# Reshaping a minibinder against an Aha1-like domain

The surface this binder covers combines aromatic side chains, a loop with an exposed glycine, and several acidic residues. It belongs to the Activator of Hsp90 ATPase homologue 1/2-like C-terminal domain-containing protein from Bacteroidota. The binder, 76 residues long, lays two helices across it.

Target sequence: MVMNFSVSETFPASSQDIYNAWLDGASHSLMTGSNATAGNNVGDSFTSFDEYAWGKNLELVPNEKIVQSWRTTEFSDKEEDSIIEVLFEENGEFTKVIINHSKLPPHGNTYNQGWIDYYFEPMQDYFKLKKP

Starting binder sequence: DVEEEEEYVDAVEAQFKKFFKTYRDFFIAYFQSSSKERKKYSKEYEALSKAFKKFFALVVKLKMRLRALKALAKAQ

In silico complex, binder last:
Amino acid sequence: MVMNFSVSETFPASSQDIYNAWLDGASHSLMTGSNATAGNNVGDSFTSFDEYAWGKNLELVPNEKIVQSWRTTEFSDKEEDSIIEVLFEENGEFTKVIINHSKLPPHGNTYNQGWIDYYFEPMQDYFKLKKP
Amino acid sequence: DVEEEEEYVDAVEAQFKKFFKTYRDFFIAYFQSSSKERKKYSKEYEALSKAFKKFFALVVKLKMRLRALKALAKAQ
Repeated sequence: MVMNFSVSETFPASSQDIYNAWLDGASHSLMTGSNATAGNNVGDSFTSFDEYAWGKNLELVPNEKIVQSWRTTEFSDKEEDSIIEVLFEENGEFTKVIINHSKLPPHGNTYNQGWIDYYFEPMQDYFKLKKP
Repeated sequence: DVEEEEEYVDAVEAQFKKFFKTYRDFFIAYFQSSSKERKKYSKEYEALSKAFKKFFALVVKLKMRLRALKALAKAQ
């Protein structure tokens, strides 16, 4: 059984700033408040939330789209990686970040709130502090 | 039962989220500090990081146990 969902939030930052932060380990770590590693090329591996989640970059469209395989320690060996698609819709001083999460295992509905609590909430704090 | 276990797991995660908010503030301050300051507080960081990992691992374990319990209840 495969599950999908979409979550989004708007941030006071450019699409470029958020895109670059997502794909840079140091910036990603500060943005979420936990250890992350990343790379900015297709095929590069990433980790997030102190190695709780990990995957690889599958498709990158600068400042517009990031597609990554995604799994956590809660995935069994029999479960294939899920897919996240991170989209950036810039409008003035704000960017809407949309996360489309697909190919989730049957229990993947809990990641919906996880994106809100562990990504969007810290990201709001991070980008508000960087606002001039 | 399943409902009671779910309430317990939710309560534990709520406590983790409170801890995480405080941990996150420390994490950001620590990694934005100079190398001199990071050296000074590295043992505190290591202790907090270890606590963070253990607490989150507990939350994950409880969620996985709840998931297994729900599956068994459905099979009945």

Binder helix 1 runs past target Asp117, Tyr118 and Asp125 toward Gly33 and Leu30. Helix 2 crosses target Asp50, Phe49 and Tyr52 and reaches Glu74 and His107.

All structures and outcomes here are predicted rather than measured, and real binding may differ. Each round mutates the baseline, meaning the best design so far, and is compared with it. Mutations are always in the binder, and target residues are identified as such.

## 1. What does K17E do?

Predicted binding is far weaker. In the baseline, Lys17 on helix 1 lies against target Asp117 and Tyr118 and forms a salt bridge with the aspartate. With glutamate there, the binder cannot be placed confidently on the target. The likely cause is that an attraction becomes a repulsion between two negative charges. The starting design remains the baseline.

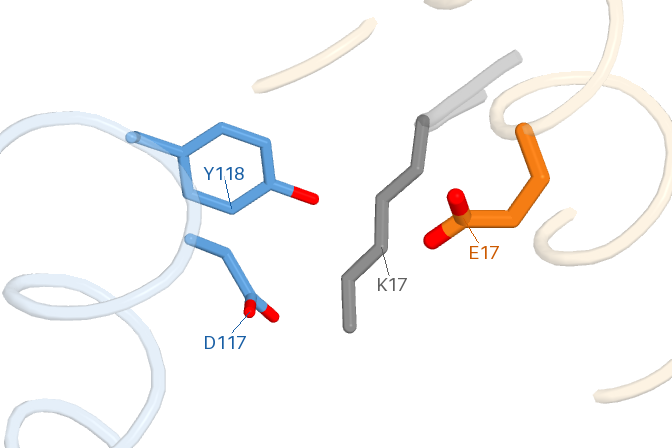
K17E is shown with the old side chain in gray, the new one in orange, and target Asp117 and Tyr118 in blue. In every panel, a dashed line is a polar contact in that particular model; the text follows the consensus of the predictions, so the two can differ.

## 2. How does R24S+K54A+F56L fare?

It underperforms badly in silico and is dropped. Arg24 on helix 1 touches target Gly33 and Pro122 and pairs with target Asp125. On helix 2, Phe56 rests on target Phe49 and Tyr52, while Lys54 has no lasting contact. All three side chains shrink, and no reliable binding mode emerges, so the loss cannot be assigned to any one mutation.

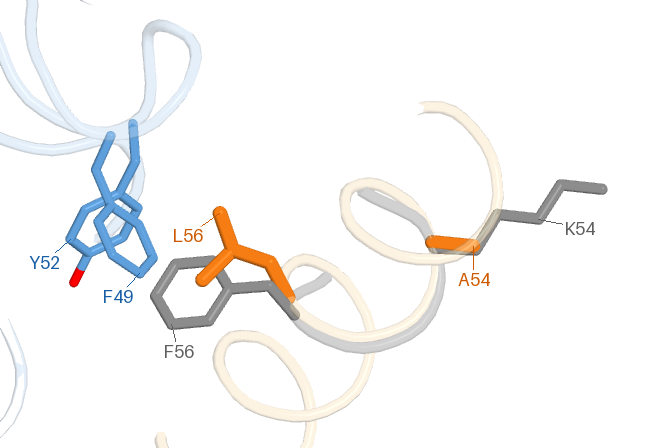
F56L and K54A are overlaid on the earlier pose, with target Phe49 and Tyr52.

## 3. What happens with K17I+F52I?

Predicted affinity is lower, so the baseline stands. Ile17 still touches target Asp117, but it cannot form a salt bridge and loses target Tyr118. On helix 2, Phe52 spans target Ser34, Phe49 and Asp50, whereas the shorter, branched Ile52 keeps none of these contacts. The missing charge and the missing ring are both plausible costs.

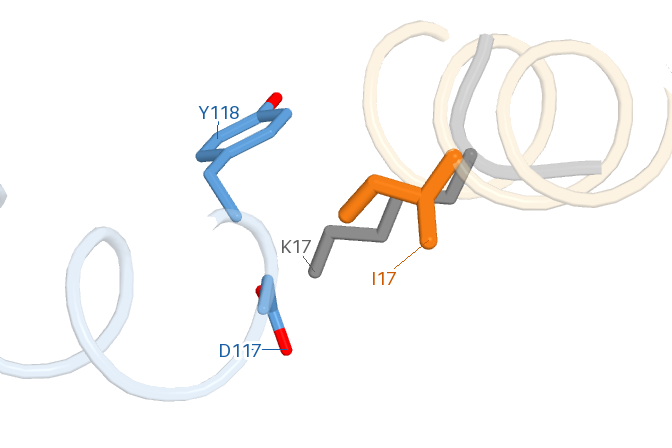
K17I appears beside target Asp117 and Tyr118.

## 4. What is the effect of K21E+F56M?

The pair is computed to be highly unfavorable and is discarded. Lys21 on helix 1 only grazes target Glu121, and Phe56 sits against target Phe49 and Tyr52. The variant has no dependable placement. Glu21 may be repelled by the nearby acid, and flexible methionine may fit the aromatic patch less well than a flat ring, but this round does not separate the two.

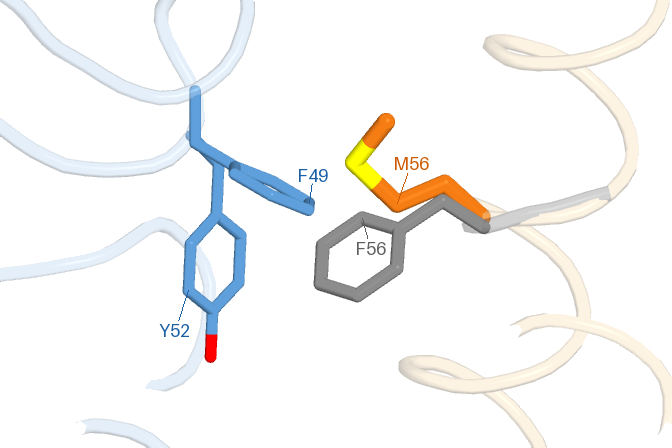
F56M is superimposed on the earlier pose, near target Phe49 and Tyr52.

## 5. How does M64N compare with the baseline?

It outperforms the baseline in silico and replaces it. Met64 on helix 2 simply leans on target Glu74, while Asn64 donates a hydrogen bond to it. The wider interface also adjusts: Tyr23 gains a hydrogen bond to target Asp50, Ile28 meets target Gly33, and Phe31 meets target Ala26.

In exchange, Phe16 leaves target Phe49, Tyr45 loses its hydrogen bond to target Asn35, and Arg67 loses its salt bridge with target Glu74. The benefit may come from this resettling as much as from the asparagine's own bond.

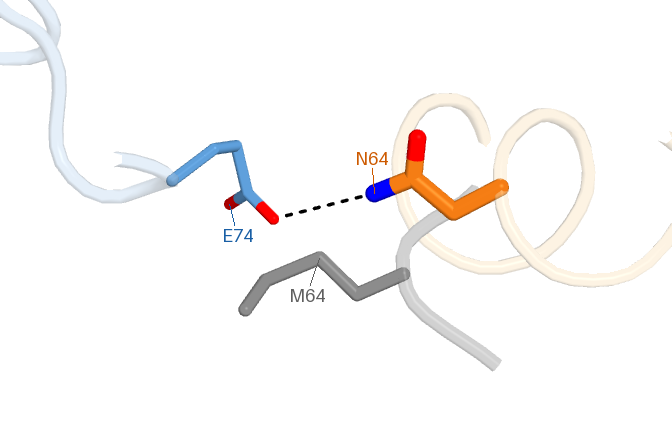
M64N is drawn with target Glu74.

## 6. What does F56L do on its own?

It is predicted to diminish binding and is not adopted. In this baseline, Phe56 reaches target Phe49, Tyr52 and Tyr118, of which Leu56 retains only Tyr52. A salt bridge between Lys53 and target Glu51 also disappears. Leucine is hydrophobic too, but it seems too small to span this aromatic cluster.

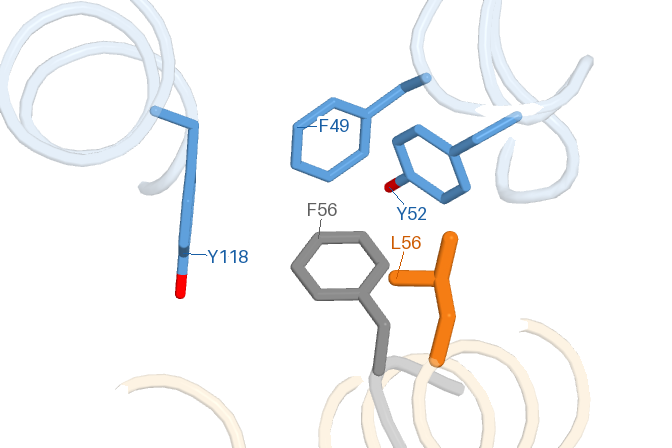
F56L is shown among target Phe49, Tyr52 and Tyr118.

## 7. What comes of R24I+V60N+R67Y?

Predicted affinity is much lower, and the baseline is kept. Beforehand, Arg24 contacts target Gly33, Pro122 and Asp125, while on helix 2 Val60 meets target Glu74 and Arg67 meets target His107. Afterward, the binder's position is too uncertain to read contacts from. Removing two positive charges opposite an acidic surface while making a nonpolar contact polar may be too much at once.

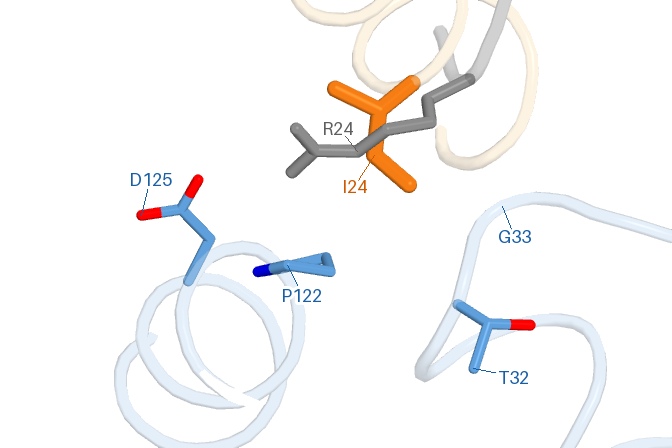
R24I appears with target Thr32, Gly33, Pro122 and Asp125.

## 8. How does the design respond to F16L+F20D+R24L?

It underperforms by a wide margin in silico, and none of the mutations is retained. Along helix 1 of the baseline, Phe16 touches target Tyr118, Phe20 lies against target Phe49 and Tyr118, and Arg24 pairs with target Asp125. The variant yields no convincing complex. F20D is a natural suspect, since burying a carboxylate among aromatic rings is costly, but it is not tested alone.

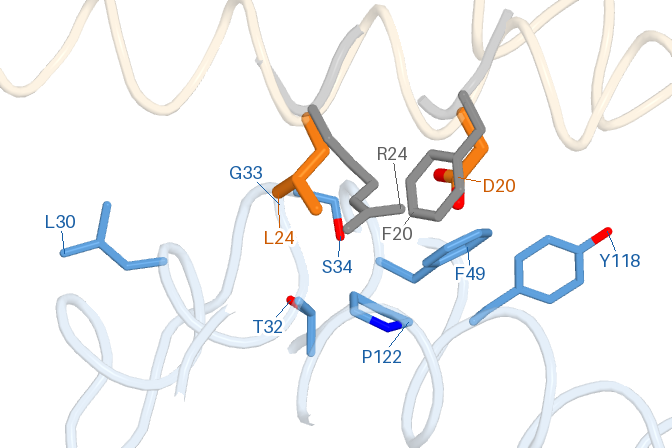
F20D and R24L are laid onto the earlier pose, with target residues including Gly33, Phe49, Tyr118 and Pro122.

## 9. What does F16W+V60I bring?

Predicted binding is weaker, so both mutations are set aside. Phe16 touches only target Tyr118; Trp16 adds a hydrogen bond to it and reaches target Phe49. Ile60 meets target Glu74 just as valine does.

Elsewhere, Arg24 gains target Thr32 and Lys53 switches its salt bridge from target Glu51 to Asp50. Lys17 stops resting against target Asp117, and Tyr23 loses its bond to target Asp50. The added bulk may buy local contacts at the expense of the overall fit.

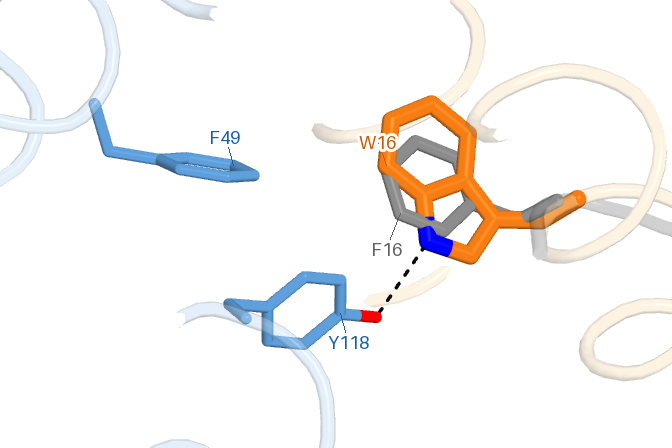
F16W is drawn beside target Phe49 and Tyr118.

## 10. How does I28V+A71E turn out?

The combination is computed to be unfavorable, leaving the baseline unchanged. Ile28 on helix 1 touches target Leu30 and Gly33, and the smaller valine keeps only the leucine contact. Position 71 on helix 2 has no consistent partner either way. Reduced packing or extra negative charge near an acidic target could be responsible; the contacts do not settle which.

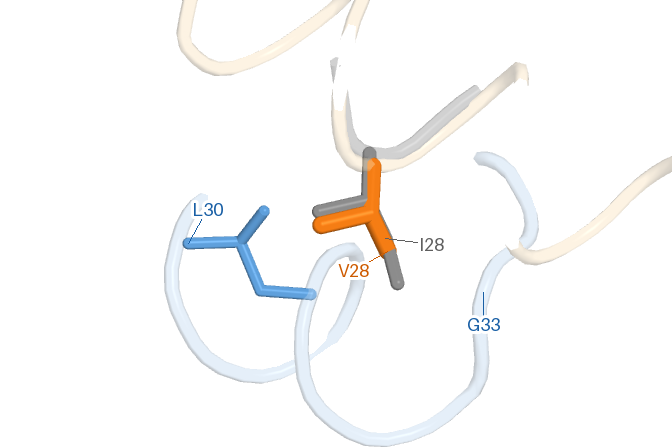
I28V is shown with target Leu30 and Gly33.

## 11. What results from F56L+K63R+N64L?

Predicted binding is stronger, and this variant becomes the baseline. Lys63 on helix 2 merely brushes target Thr110, whereas Arg63 forms a hydrogen bond with target Tyr52 and a salt bridge with target Glu74. Leu64 trades the asparagine's hydrogen bond for packing against that glutamate. Leu56 again keeps only target Tyr52.

Tyr23 and Phe31 lose their respective contacts with target Asp50 and Ala26, while Glu13 no longer sits near the like-charged target Asp117. Since F56L alone underperforms in silico, the changes at 63 and 64 probably compensate, perhaps because arginine's broad charged tip can engage a hydroxyl and a carboxylate together.

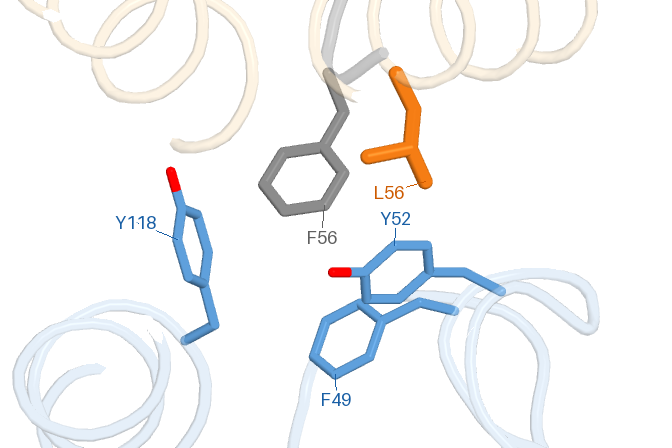
F56L appears with target Phe49, Tyr52 and Tyr118.

## 12. How does D25K+I28V perform?

It is predicted to boost binding, and both mutations are carried forward. On helix 1, Ile28 touches target Gly33 in this baseline, while Val28 touches target Leu30 instead. Neither Asp25 nor Lys25 holds a stable contact, so direct interactions explain little.

Round 10 pairs the same valine with added negative charge and has the opposite outcome. That suggests longer-range electrostatics matter, although the two baselines also differ.

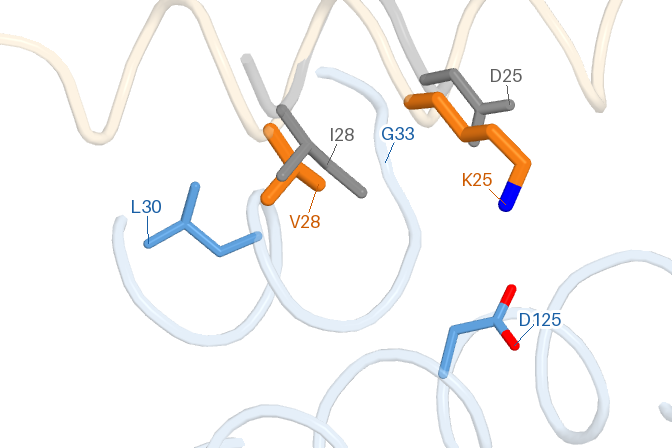
I28V and D25K are drawn with target Leu30, Gly33 and Asp125.

## 13. What follows from E13D+S49V?

Predicted affinity is about the same, and the baseline stays. Glu13 on helix 1 and Ser49 on helix 2 have no persistent partners at this stage. Asp13 just skims target Tyr118, and Val49 skims target Asn35 and Asp50. Such marginal contacts probably contribute little.

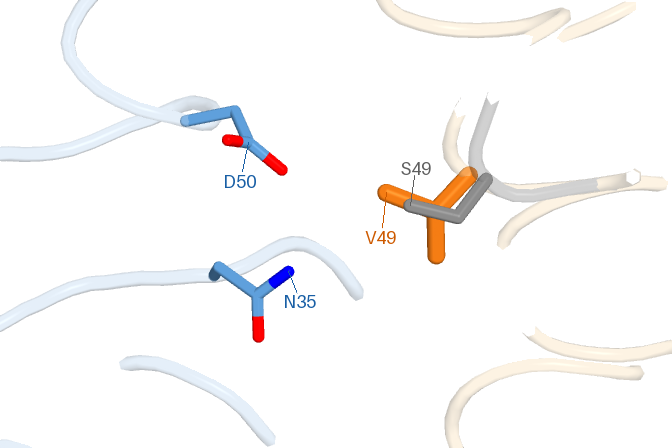
S49V is shown near target Asn35 and Asp50.

## 14. What does E7R+F31K do?

The pair is computed to be roughly neutral and is not kept. Both positions lie on helix 1, where residue 7 stays out of the interface. Phe31 only grazes target Leu30, and Lys31 rests against it, presumably through its hydrocarbon stem. Added positive charge, it seems, does not help everywhere.

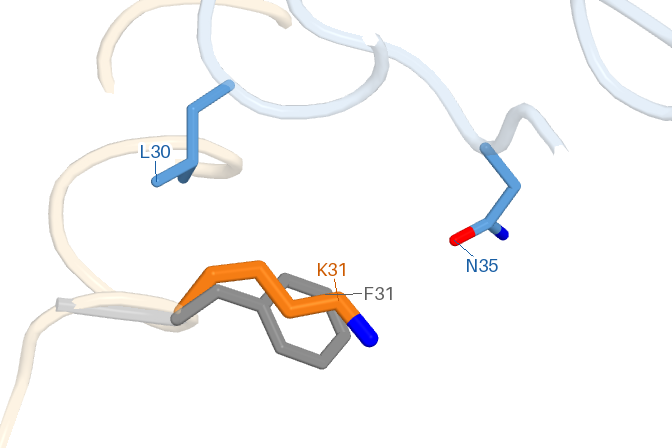
F31K appears with target Leu30 and Asn35.

## 15. How does R24S fare by itself?

It performs about as well as the baseline in silico, and Arg24 is retained. Serine keeps the contact with target Gly33 but gives up target Pro122 and the salt bridge to target Asp125. Meanwhile, Lys17 gains a salt bridge with target Glu121, which may offset the loss. Arg24 is thus dispensable in this design, a reason not to blame its removal alone for rounds 2, 7 and 8.

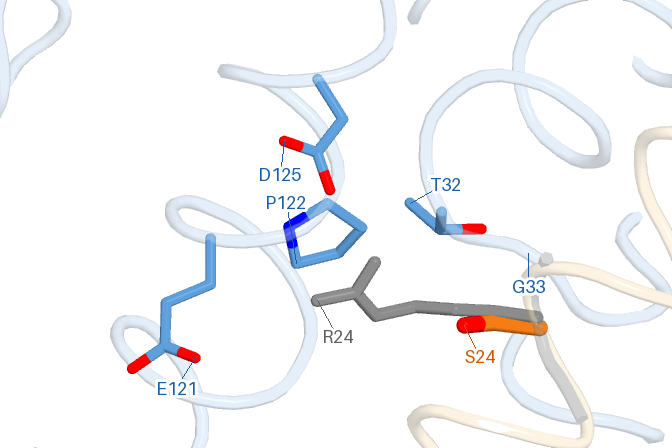
R24S is drawn with target Thr32, Gly33, Glu121, Pro122 and Asp125.

## 16. What is the effect of Y45K+F52V+R67K?

Predicted binding is weaker, and these helix 2 mutations are dropped. Lys45 replaces the tyrosine's faint touch on target Asn35 with a salt bridge to target Asp50. Val52 loses the ring's contacts with target Ser34 and Asp50. Arg67 lies against target His107 and hydrogen-bonds to it and to the backbone of target Glu74, whereas Lys67 bonds only to the backbone of target Pro106.

Tyr23 regains target Asp50, but Glu13 approaches the like-charged target Asp117. Arg24, Val28 and Val60 lose their links to target Asp125, Leu30 and Tyr52, respectively. As in round 3, shrinking Phe52 is a plausible but unisolated cause.

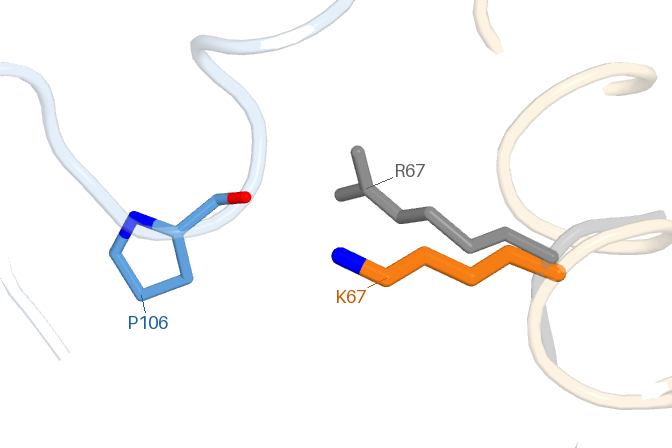
R67K is shown with target Pro106, the old binder overlaid on the new pose.

## 17. What happens with D1G?

Predicted binding is essentially unchanged, and the baseline holds. The binder's first residue lies in a loop and makes no sustained contact as either aspartate or glycine, so its charge probably matters little.

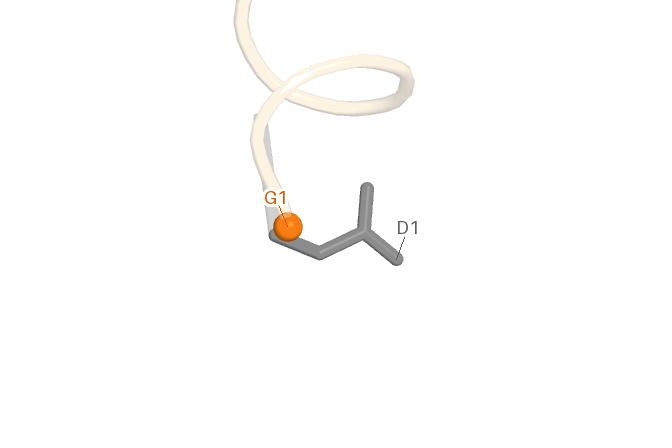
D1G is shown with no target residue close enough to draw.

## 18. How does F20H+F27Y compare?

It roughly matches the baseline in silico and is not adopted. On helix 1, His20 preserves the contacts with target Phe49 and Tyr118 and adds a hydrogen bond to the backbone of target Thr32. Tyr27 still covers target Ser29, Gly33, Ser34 and Asn35, and adds a hydrogen bond to the last of these. Both positions remain aromatic, and the new bonds may only repay the cost of taking polar groups out of water.

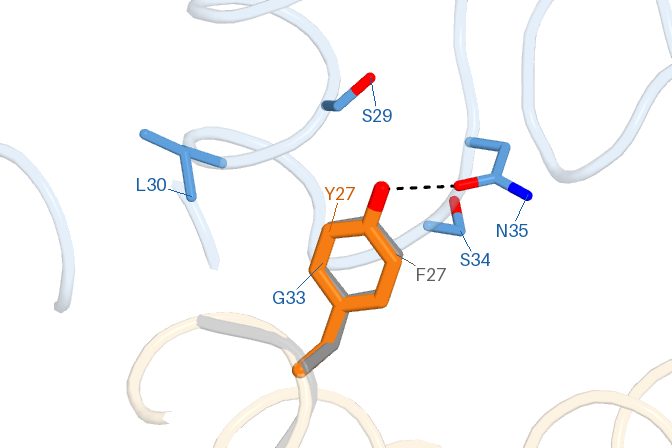
F27Y appears with target Ser29, Leu30, Gly33, Ser34 and Asn35.

## Which design comes out best?

The baseline set in round 12 does, differing from the start by D25K+I28V+F56L+K63R+M64L. Its predicted binding is far stronger than the starting design's, and its interface is modelled with confidence.

Final binder sequence: DVEEEEEYVDAVEAQFKKFFKTYRKFFVAYFQSSSKERKKYSKEYEALSKAFKKFLALVVKLRLRLRALKALAKAQ

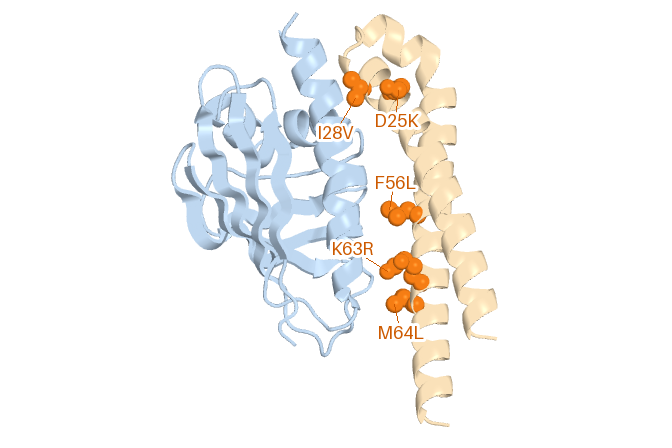
The whole final complex shows the target in pale blue, the binder in pale orange, and side chains that differ from the start as orange spheres.

## What does this target want from a binder?

The predictions favor an aromatic center: Phe16 and Phe20 against target Tyr118, Phe27 over the target loop from Gly33 to Asn35, and Phe52 against target Ser34 and Asp50. Histidine at 20 and tyrosine at 27 are tolerated together. Aliphatic residues at 28, 56, 60 and 64 complete the packing, although phenylalanine outperforms leucine at 56 in silico when nothing else changes.

Around this center, the predictions favor positive side chains that reach the target's acids, notably Lys17 at target Asp117 and Arg63 at target Glu74, the latter tested only with Leu56 and Leu64. Arg67 supplies hydrogen bonds around target His107, while Arg24 is replaceable.

The clearest thing to avoid is a negative charge at 17. Acids at 20, 21 or 71, smaller branched residues at 52, and added bulk at 16 and 60 also accompany weaker predicted binding, though each is tested only alongside other mutations.